# A nanobody against a TfoX domain, residue by residue

The target was a bacterial TfoX N-terminal domain-containing protein.

Target sequence: MAYSENIAQRIRSSLEHLANVEEKKMFGSLAFMVNGKMCLTAGPKRMMCRIDPKLHEQEVRKIGCSTVVMRGRNYKGYIHVQEENLKQENDFEHWIELALDFNEQLTSKGK

Starting nanobody, numbered sequentially along the chain: EVQLVESGGGLVQPGRSLTLSCAASGFTASIYYMGWYRQAPGKQRELVAAIDGDITTYIDSVRGRFTISRDNAKNSIYLQMNSLRPEDTALYYCARADIDPDTGKISDYWGQGTQVTVSS

In silico complex, binder last:
């Protein structure tokens, strides 16, 4: 598998209570779209999280985190978290919570 | 305006090698997620290899045999395929994807593909 099936299954389980989740393959990653918007991605040895951009600078300082770079740009609110830093369930749940909170904000505001 | 043109496919015997090329135009390939997919007859398209900056990714069935690389001067990516097997027979596609940071939507672009046939 190009992406971590462990990360993918943990994300899938965390989202199973939601109605509008679509899984889309994006190269070596599996993207979880919630209400039509990117929420989380399972990568080869990392997870990508889309969180509130206002929280980016504080959250990216955590060990094993880095800013997503795409189109030659830093994507504020998009963070890679290394798989080895997700072993503790509390650490994993932290990121799931942030991603879902932001996704809910986008949906509530019609974004 | 965005174009991906694959080349280098052909008919080869098992155990031989091929190099696929993908020439990109209309964008700078080095700053996007790029990769190779393949589709065998009657099967779904599957990822083969991807490159994101310095990070390369391979599916298990090609790991150790295939190598993805990039030549920024030619705005191109390559797939070196060694120790080819009949099960590697497929139409090979070059692809680009990105995420719009404001909407969170994924955009995909695909080439037309180049055929690789591994047969005695």
């Amino acid at each position: 598998m190009a992406y971590s099936e462990n990360i993918a299954q943990r994300i899938r389980s965390s989202l199973e209570h939601l109605a509008n989740v679509e899984e889309k393959k994006m190269f070596g990653s599996l993207a979880f779209m919630v209400n039509g918007k990117m929420c989380l991605t399972a990568g080869p040895k990392r997870m990508m999280c889309r969180i509130d951009p206002k929280l980016h600078e504080q959250e990216v300082r955590k060990i094993g985190c880095s800013t997503v770079v795409m189109r030659g740009r830093n994507y504020k609110g998009y963070i890679h978290v290394q798989e080895e830093n997700l072993k503790q369930e509390n650490d994993f749940e932290h990121w799931i919570e942030l991603a879902l909170d932001f996704n809910e904000q986008l949906t509530s505001k019609g974004k | 305006e965005v174009q991906l043109v694959e080349s280098g496919g052909g008919l080869v015997q098992p155990g031989r090698s091929l190099t696929l090329s993908c020439a990109a135009s209309g964008f700078t390939a080095s700053i996007y997620y790029m990769g190779w997919y393949r589709q065998a007859p009657g099967k779904q398209r599957e990822l083969v290899a991807a490159i994101d900056g310095d990070i390369t990714t391979y599916i298990d069935s090609v790991r150790g045999r295939f190598t993805i690389s990039r030549d920024n001067a030619k705005n191109s990516i390559y797939l070196q395929m060694n120790s080819l097997r009949p099960e590697d027979t497929a139409l090979y596609y070059c692809a680009r994807a990105d995420i719009d940071p404001d909407t969170g939507k994924i955009s995909d672009y695909w080439g037309q593909g180049t055929q690789v046939t591994v047969s005695s």

All structures and binding changes described here were predicted by computation rather than measured.

## The loops around target Phe27 and Arg71

The first trial made the replacements Y33H, D98N and T103S, and the predicted effect was strongly negative. The variant could not be placed reliably on the target. Originally, binder Tyr33 in CDR1 lay against target Phe27 and Met70, while Asp98 in CDR3 formed a salt bridge with target Arg71. A smaller ring and a lost charge may both have mattered. The starting design remained the parent sequence, the best so far and the basis for further replacements.

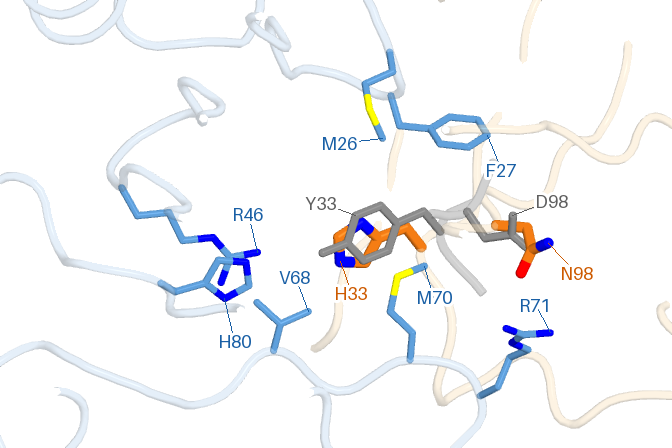
Y33H and D98N, with old side chains gray, new ones orange and target residues, including Phe27, Met70 and Arg71, blue. Throughout, dashed lines are the polar contacts of just the one model drawn; the text goes by what most predictions agree on, which may be fewer bonds.

I55E, A95I and P101E were heavily disfavored by the calculation, leaving no dependable binding geometry. In CDR3, Ala95 had touched target Phe27, and Pro101 had rested on target Tyr75, with backbone hydrogen bonds to target Arg50 and Tyr78. Losing proline's rigidity could have loosened that arrangement.

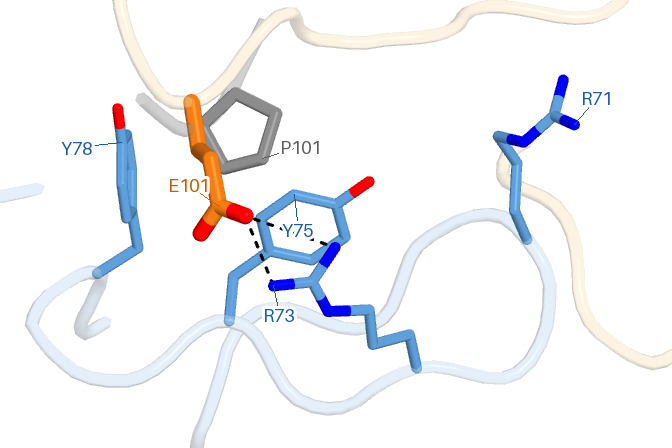
P101E near target Arg73, Tyr75 and Tyr78.

G35V, R96V and D100W were predicted to be severely damaging, and no convincing complex emerged. All three original residues only grazed the target, so their contacts did not explain the result.

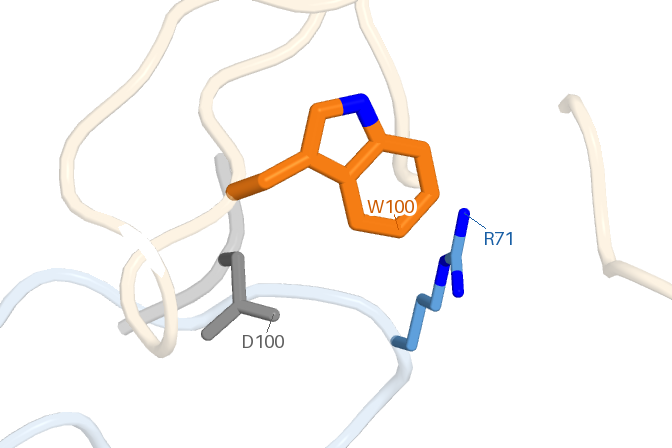
D100W beside target Arg71.

For I31D, I59V and G104I, the predicted effect was strongly negative, with the binder's placement again uncertain. Binder Ile31 and Gly104 had made backbone-to-backbone hydrogen bonds with target Arg71 and Met38, respectively. Glycine lets backbones approach closely, which a branched side chain may have prevented.

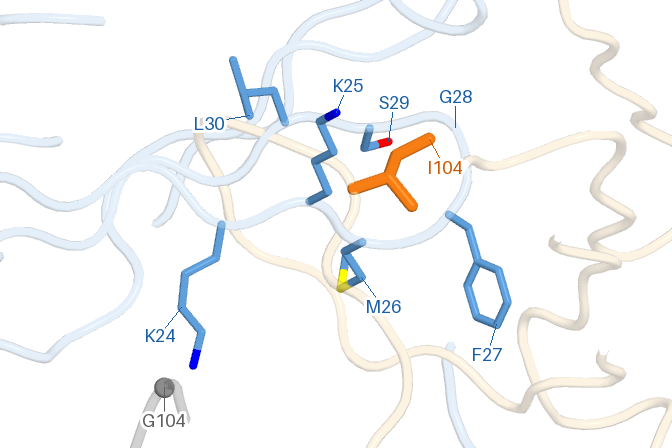
G104I overlaid on the parent's pose, with target Lys24 through Leu30.

## CDR3 and the strand carrying target Met26

The calculation strongly favored R96V with D108F, both in CDR3. Binder position 96 only brushed target Phe27, before and after. Binder Asp108 had lacked a stable partner, whereas Phe108 lay against target Met26 and Phe27. Covering these nonpolar side chains with a ring was a plausible source of the gain, although neither replacement was tried alone. Elsewhere, binder Asp52 gained a hydrogen bond to target Ser29, and binder Ile31 left target Arg71. Both replacements entered the parent sequence.

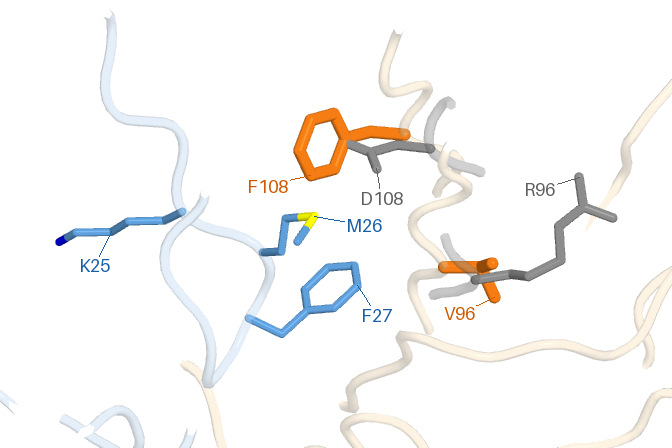
D108F and R96V with target Lys25, Met26 and Phe27.

Y33A, I55T and K105G were predicted to be very damaging. Binder Ala33 still reached target Phe27 but lost the tyrosine's contact with Met26. In CDR2, Thr55 gave up the isoleucine's packing against target Pro44 and Arg46. The smaller side chains probably left both patches less well covered.

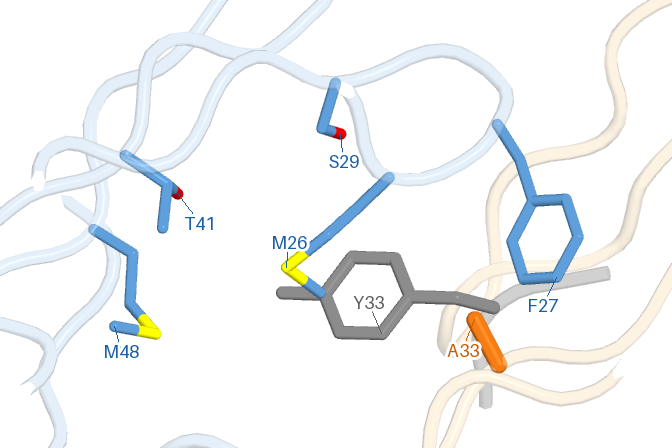
Y33A among target Met26, Phe27 and Ser29.

Three CDR3 replacements, A97G, D102R and G104P, had a large negative predicted effect and yielded no reliable complex. Binder Ala97 had touched target Met26 and Phe27, and binder Asp102 had a backbone hydrogen bond with target Arg50, which an arginine might repel. Proline, lacking a backbone NH, could also have disturbed the pairing of binder position 104 with target Met38.

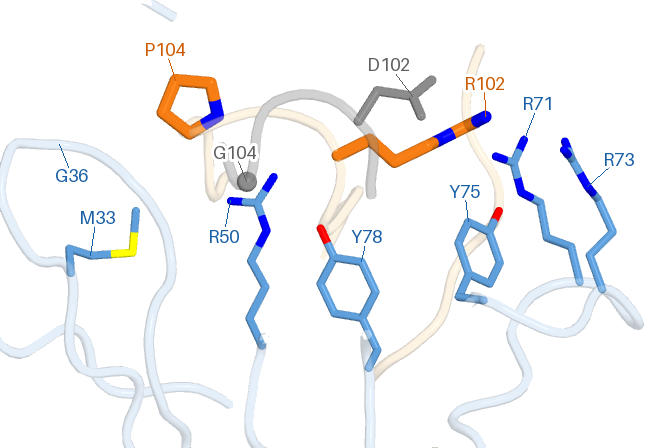
G104P and D102R with target Met33, Gly36 and Arg50.

## CDR2 and target Arg46

D54S, I55R and I99P were strongly disfavored. Binder Ser54 lost the aspartate's salt bridge to target Arg46, while binder Arg55 kept the old packing but brought a positive charge beside that same arginine. The electrostatic match probably suffered twice. In CDR3, Pro99 touched target Met38 and Met70 instead of Met26.

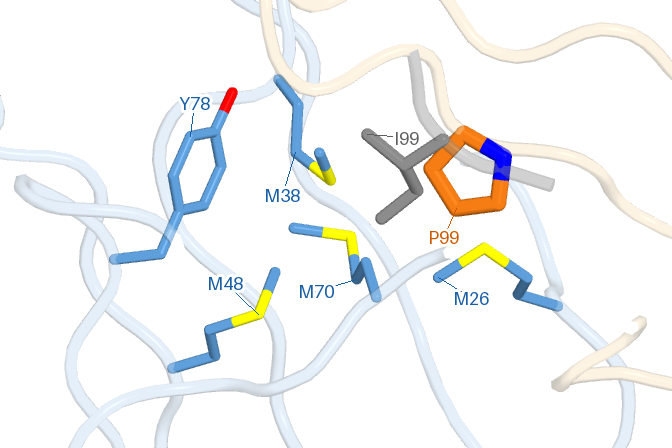
I99P among target Met26, Met38 and Met70.

The trial of G35I, I55Y and A95V was predicted to be highly damaging, with no trustworthy placement. Binder Gly35 and Ala95 had both been near target Phe27, where branched side chains may have crowded the ring. Binder Tyr55 might also have fitted target Pro44 and Arg46 less well than isoleucine.

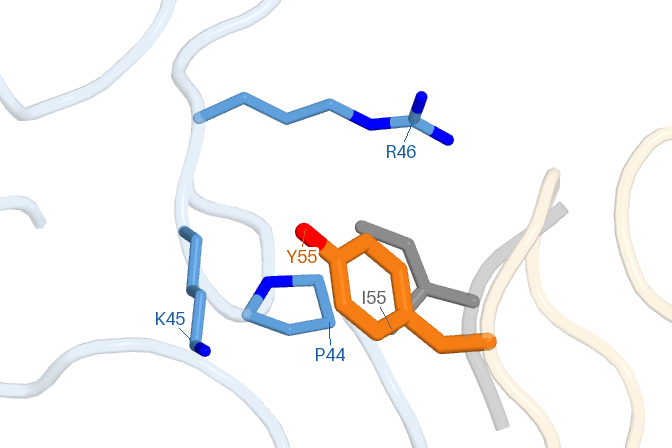
I55Y beside target Pro44, Lys45 and Arg46.

## CDR1 and target Tyr75

A29D, V96R and T103S were predicted to be advantageous. Binder Ala29 had leaned on target Arg71, whereas Asp29 only skimmed target Arg73 and Tyr75. Binder positions 96 and 103 stayed peripheral. The gains appeared further along CDR1, where Ser30 formed a backbone hydrogen bond with target Tyr75 and Ile31 settled against target Met48 and Val68. This repacking may have outweighed losses that included the salt bridge from binder Asp98 to target Arg71. All three replacements were carried into the parent sequence, restoring its original Arg96.

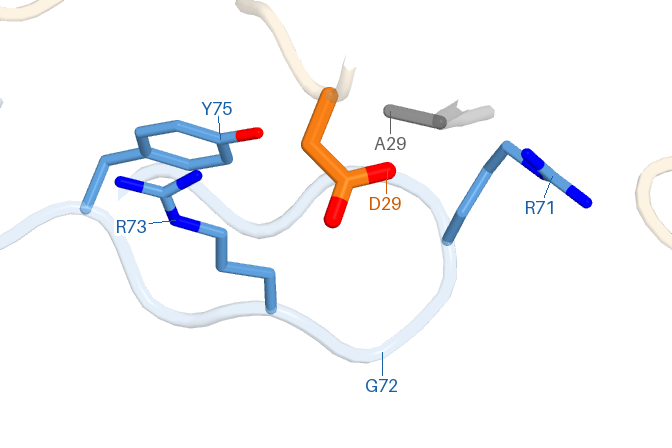
A29D near target Arg71, Arg73 and Tyr75.

## The target surface from Lys24 to Met33

T57S with F108I was predicted to be tolerated, with essentially no change. In CDR2, Ser57 kept contact with target Ala2 but lost Pro44. Binder Phe108, by now lying along target Lys24, Lys25 and Met26, gave way to an isoleucine touching target Phe27. Another hydrophobic residue could apparently serve here, but the parent sequence was retained.

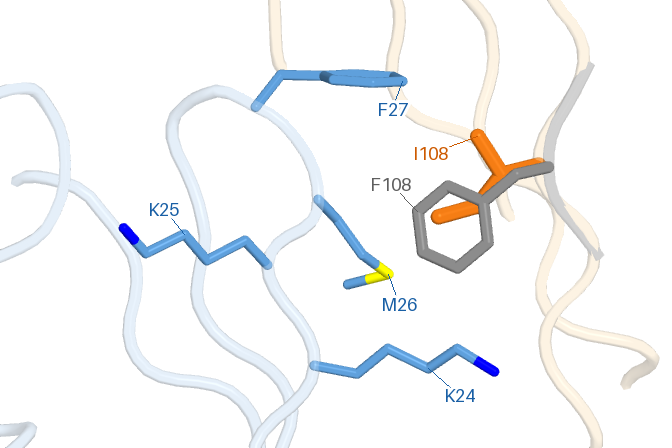
F108I alongside target Lys24 through Phe27.

The predicted effect of G53F, S103P and I106W was negative. In CDR2, Phe53 reached target Val68, Met70 and His80. In CDR3, Pro103 gained a backbone hydrogen bond with target Arg50, and Trp106 added target Lys24 to the isoleucine's partners, Met26 and Met33. However, binder Ile31, Tyr33 and Ile55 lost packing against target Met48, Ser29 and Arg46, respectively, suggesting that the added bulk disturbed the existing fit.

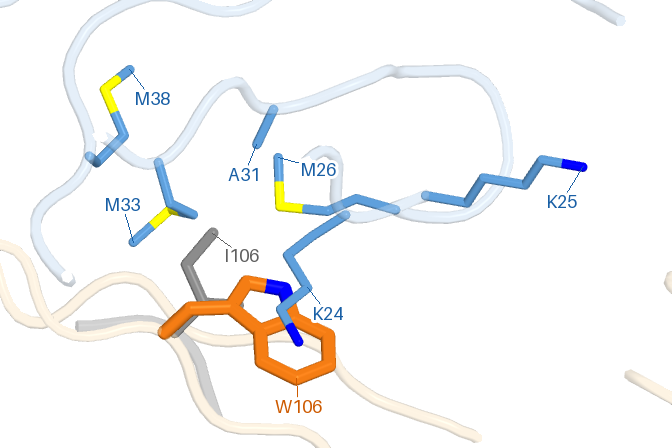
I106W with target Lys24, Met26 and Met33.

Pairing A97V with I106W was strongly disfavored by the calculation. Binder Val97 kept the alanine's partners, target Met26 and Phe27, but binder Trp106 traded target Met26 for Lys24. Binder Tyr33 and Asp52 both lost their contacts with target Ser29. The larger residues may have wedged the surfaces apart.

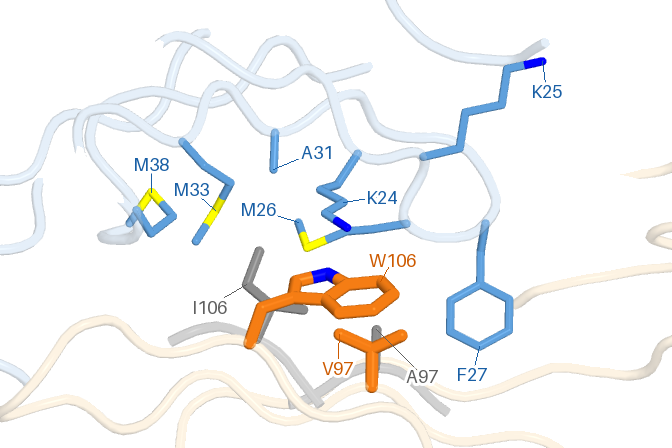
I106W and A97V around target Lys24, Met26, Phe27 and Met33.

Y33L, A97M and S103A had a markedly negative predicted effect. Binder Leu33 held target Phe27 but lost Met26 and Ser29, perhaps for want of the tyrosine's broad ring. Binder Met97 kept the alanine's contacts, and Ala103 gained a backbone hydrogen bond with target Lys37. CDR1 meanwhile exchanged its recently gained contacts at target Met48, Val68 and Tyr75 for others at Met70 and Arg71.

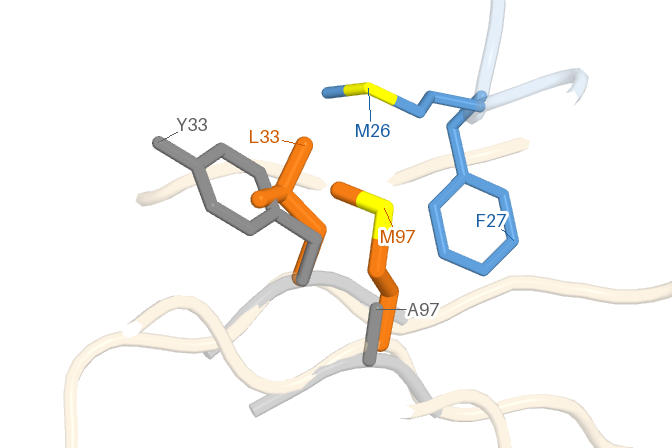
Y33L and A97M by target Met26 and Phe27, with the parent overlaid on the new pose.

## The target's Met48 patch and its neighbors

I31L, T57I and A95Y were predicted to be severely damaging. Binder Leu31 retained target Tyr75 and Tyr78 but lost Met48 and Val68, suggesting that shape mattered as well as hydrophobicity. Binder Ile57 added contact with target Gly28. Binder Tyr95 still met target Phe27, but binder Ala97 no longer did, possibly displaced by the new ring.

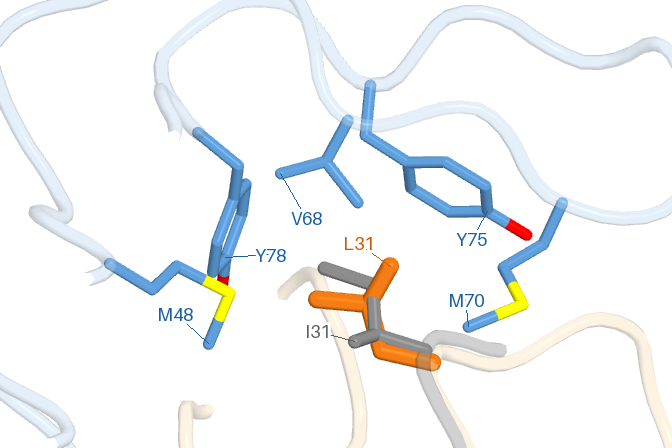
I31L among target Met48, Val68, Tyr75 and Tyr78.

The calculation heavily disfavored S30W, Y32L and I99Y. Binder Trp30 touched target Met70 but lost the backbone hydrogen bond to target Tyr75. Binder Leu32 lost target Arg71, and binder Tyr99 exchanged target Met26 for Tyr78. Even the binder's unchanged Ile31 left target Met48, Val68 and Tyr75, as though CDR1 had been unseated.

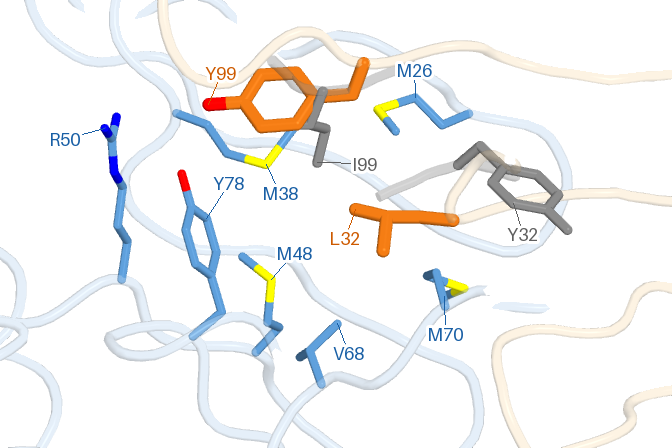
I99Y and Y32L with target Met26, Met38, Met70 and Tyr78.

For D29A, I55R and F108I, the predicted effect was strongly negative. Binder Arg55 lost the isoleucine's packing and sat near the like charge of target Arg46. Neither Ala29 nor Ile108 of the binder kept a lasting contact, and its Ile31 moved from target Met48 and Val68 to Arg71. Because F108I had been tolerated in other company, repulsion and the CDR1 shift were the likelier causes.

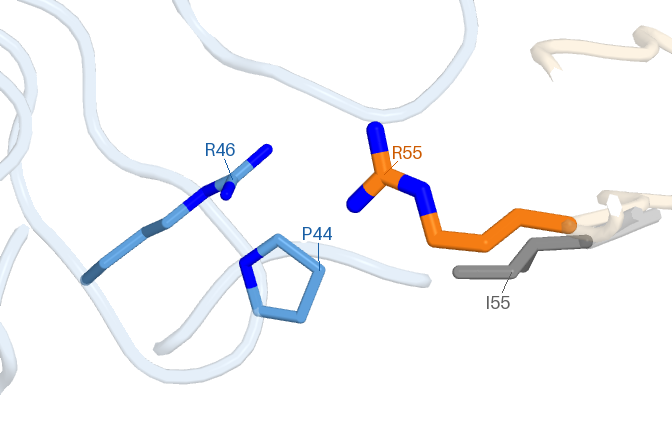
I55R by target Pro44 and Arg46, with the parent overlaid on the new pose.

## The whole interface

The best design carried A29D, T103S and D108F. The calculation strongly favored it over the start and predicted its interface with confidence.

Final sequence: EVQLVESGGGLVQPGRSLTLSCAASGFTDSIYYMGWYRQAPGKQRELVAAIDGDITTYIDSVRGRFTISRDNAKNSIYLQMNSLRPEDTALYYCARADIDPDSGKISFYWGQGTQVTVSS

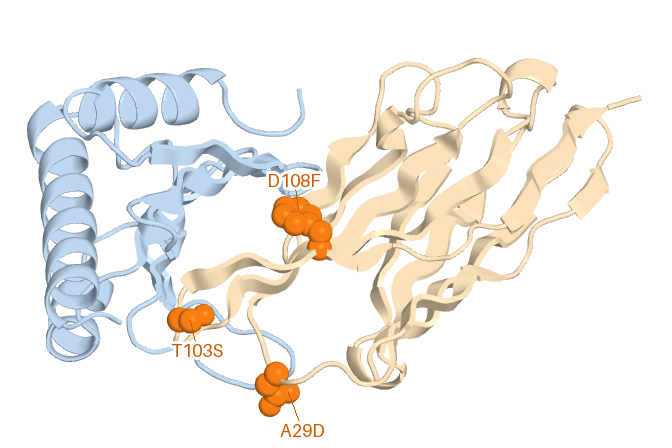
The final complex, with the target pale blue, the binder pale orange and side chains differing from the start as orange spheres.

Replacements always came in groups, so preferences at single positions remained inferences. The predictions favored nonpolar cover for target Met26 and Phe27 and their surroundings. The binder supplied this through aromatic Tyr33, small Ala95 and Ala97, aliphatic Ile99 and Ile106, framework Tyr37 and Leu47, and a hydrophobic residue instead of aspartate at 108.

Around that center, they favored binder Ile31 against target Met48 and Val68, and binder Ile55 with acidic Asp52 and Asp54 near target Arg46. In CDR3, they favored keeping rigid Pro101, Asp102 and compact Gly104, which made backbone hydrogen bonds to the target.

The predictions disfavored designs that put positive charge beside target Arg46, shrank binder Tyr33, or enlarged binder positions 95, 97, 104 or 106. New contacts from bulky side chains often came at the expense of established ones elsewhere.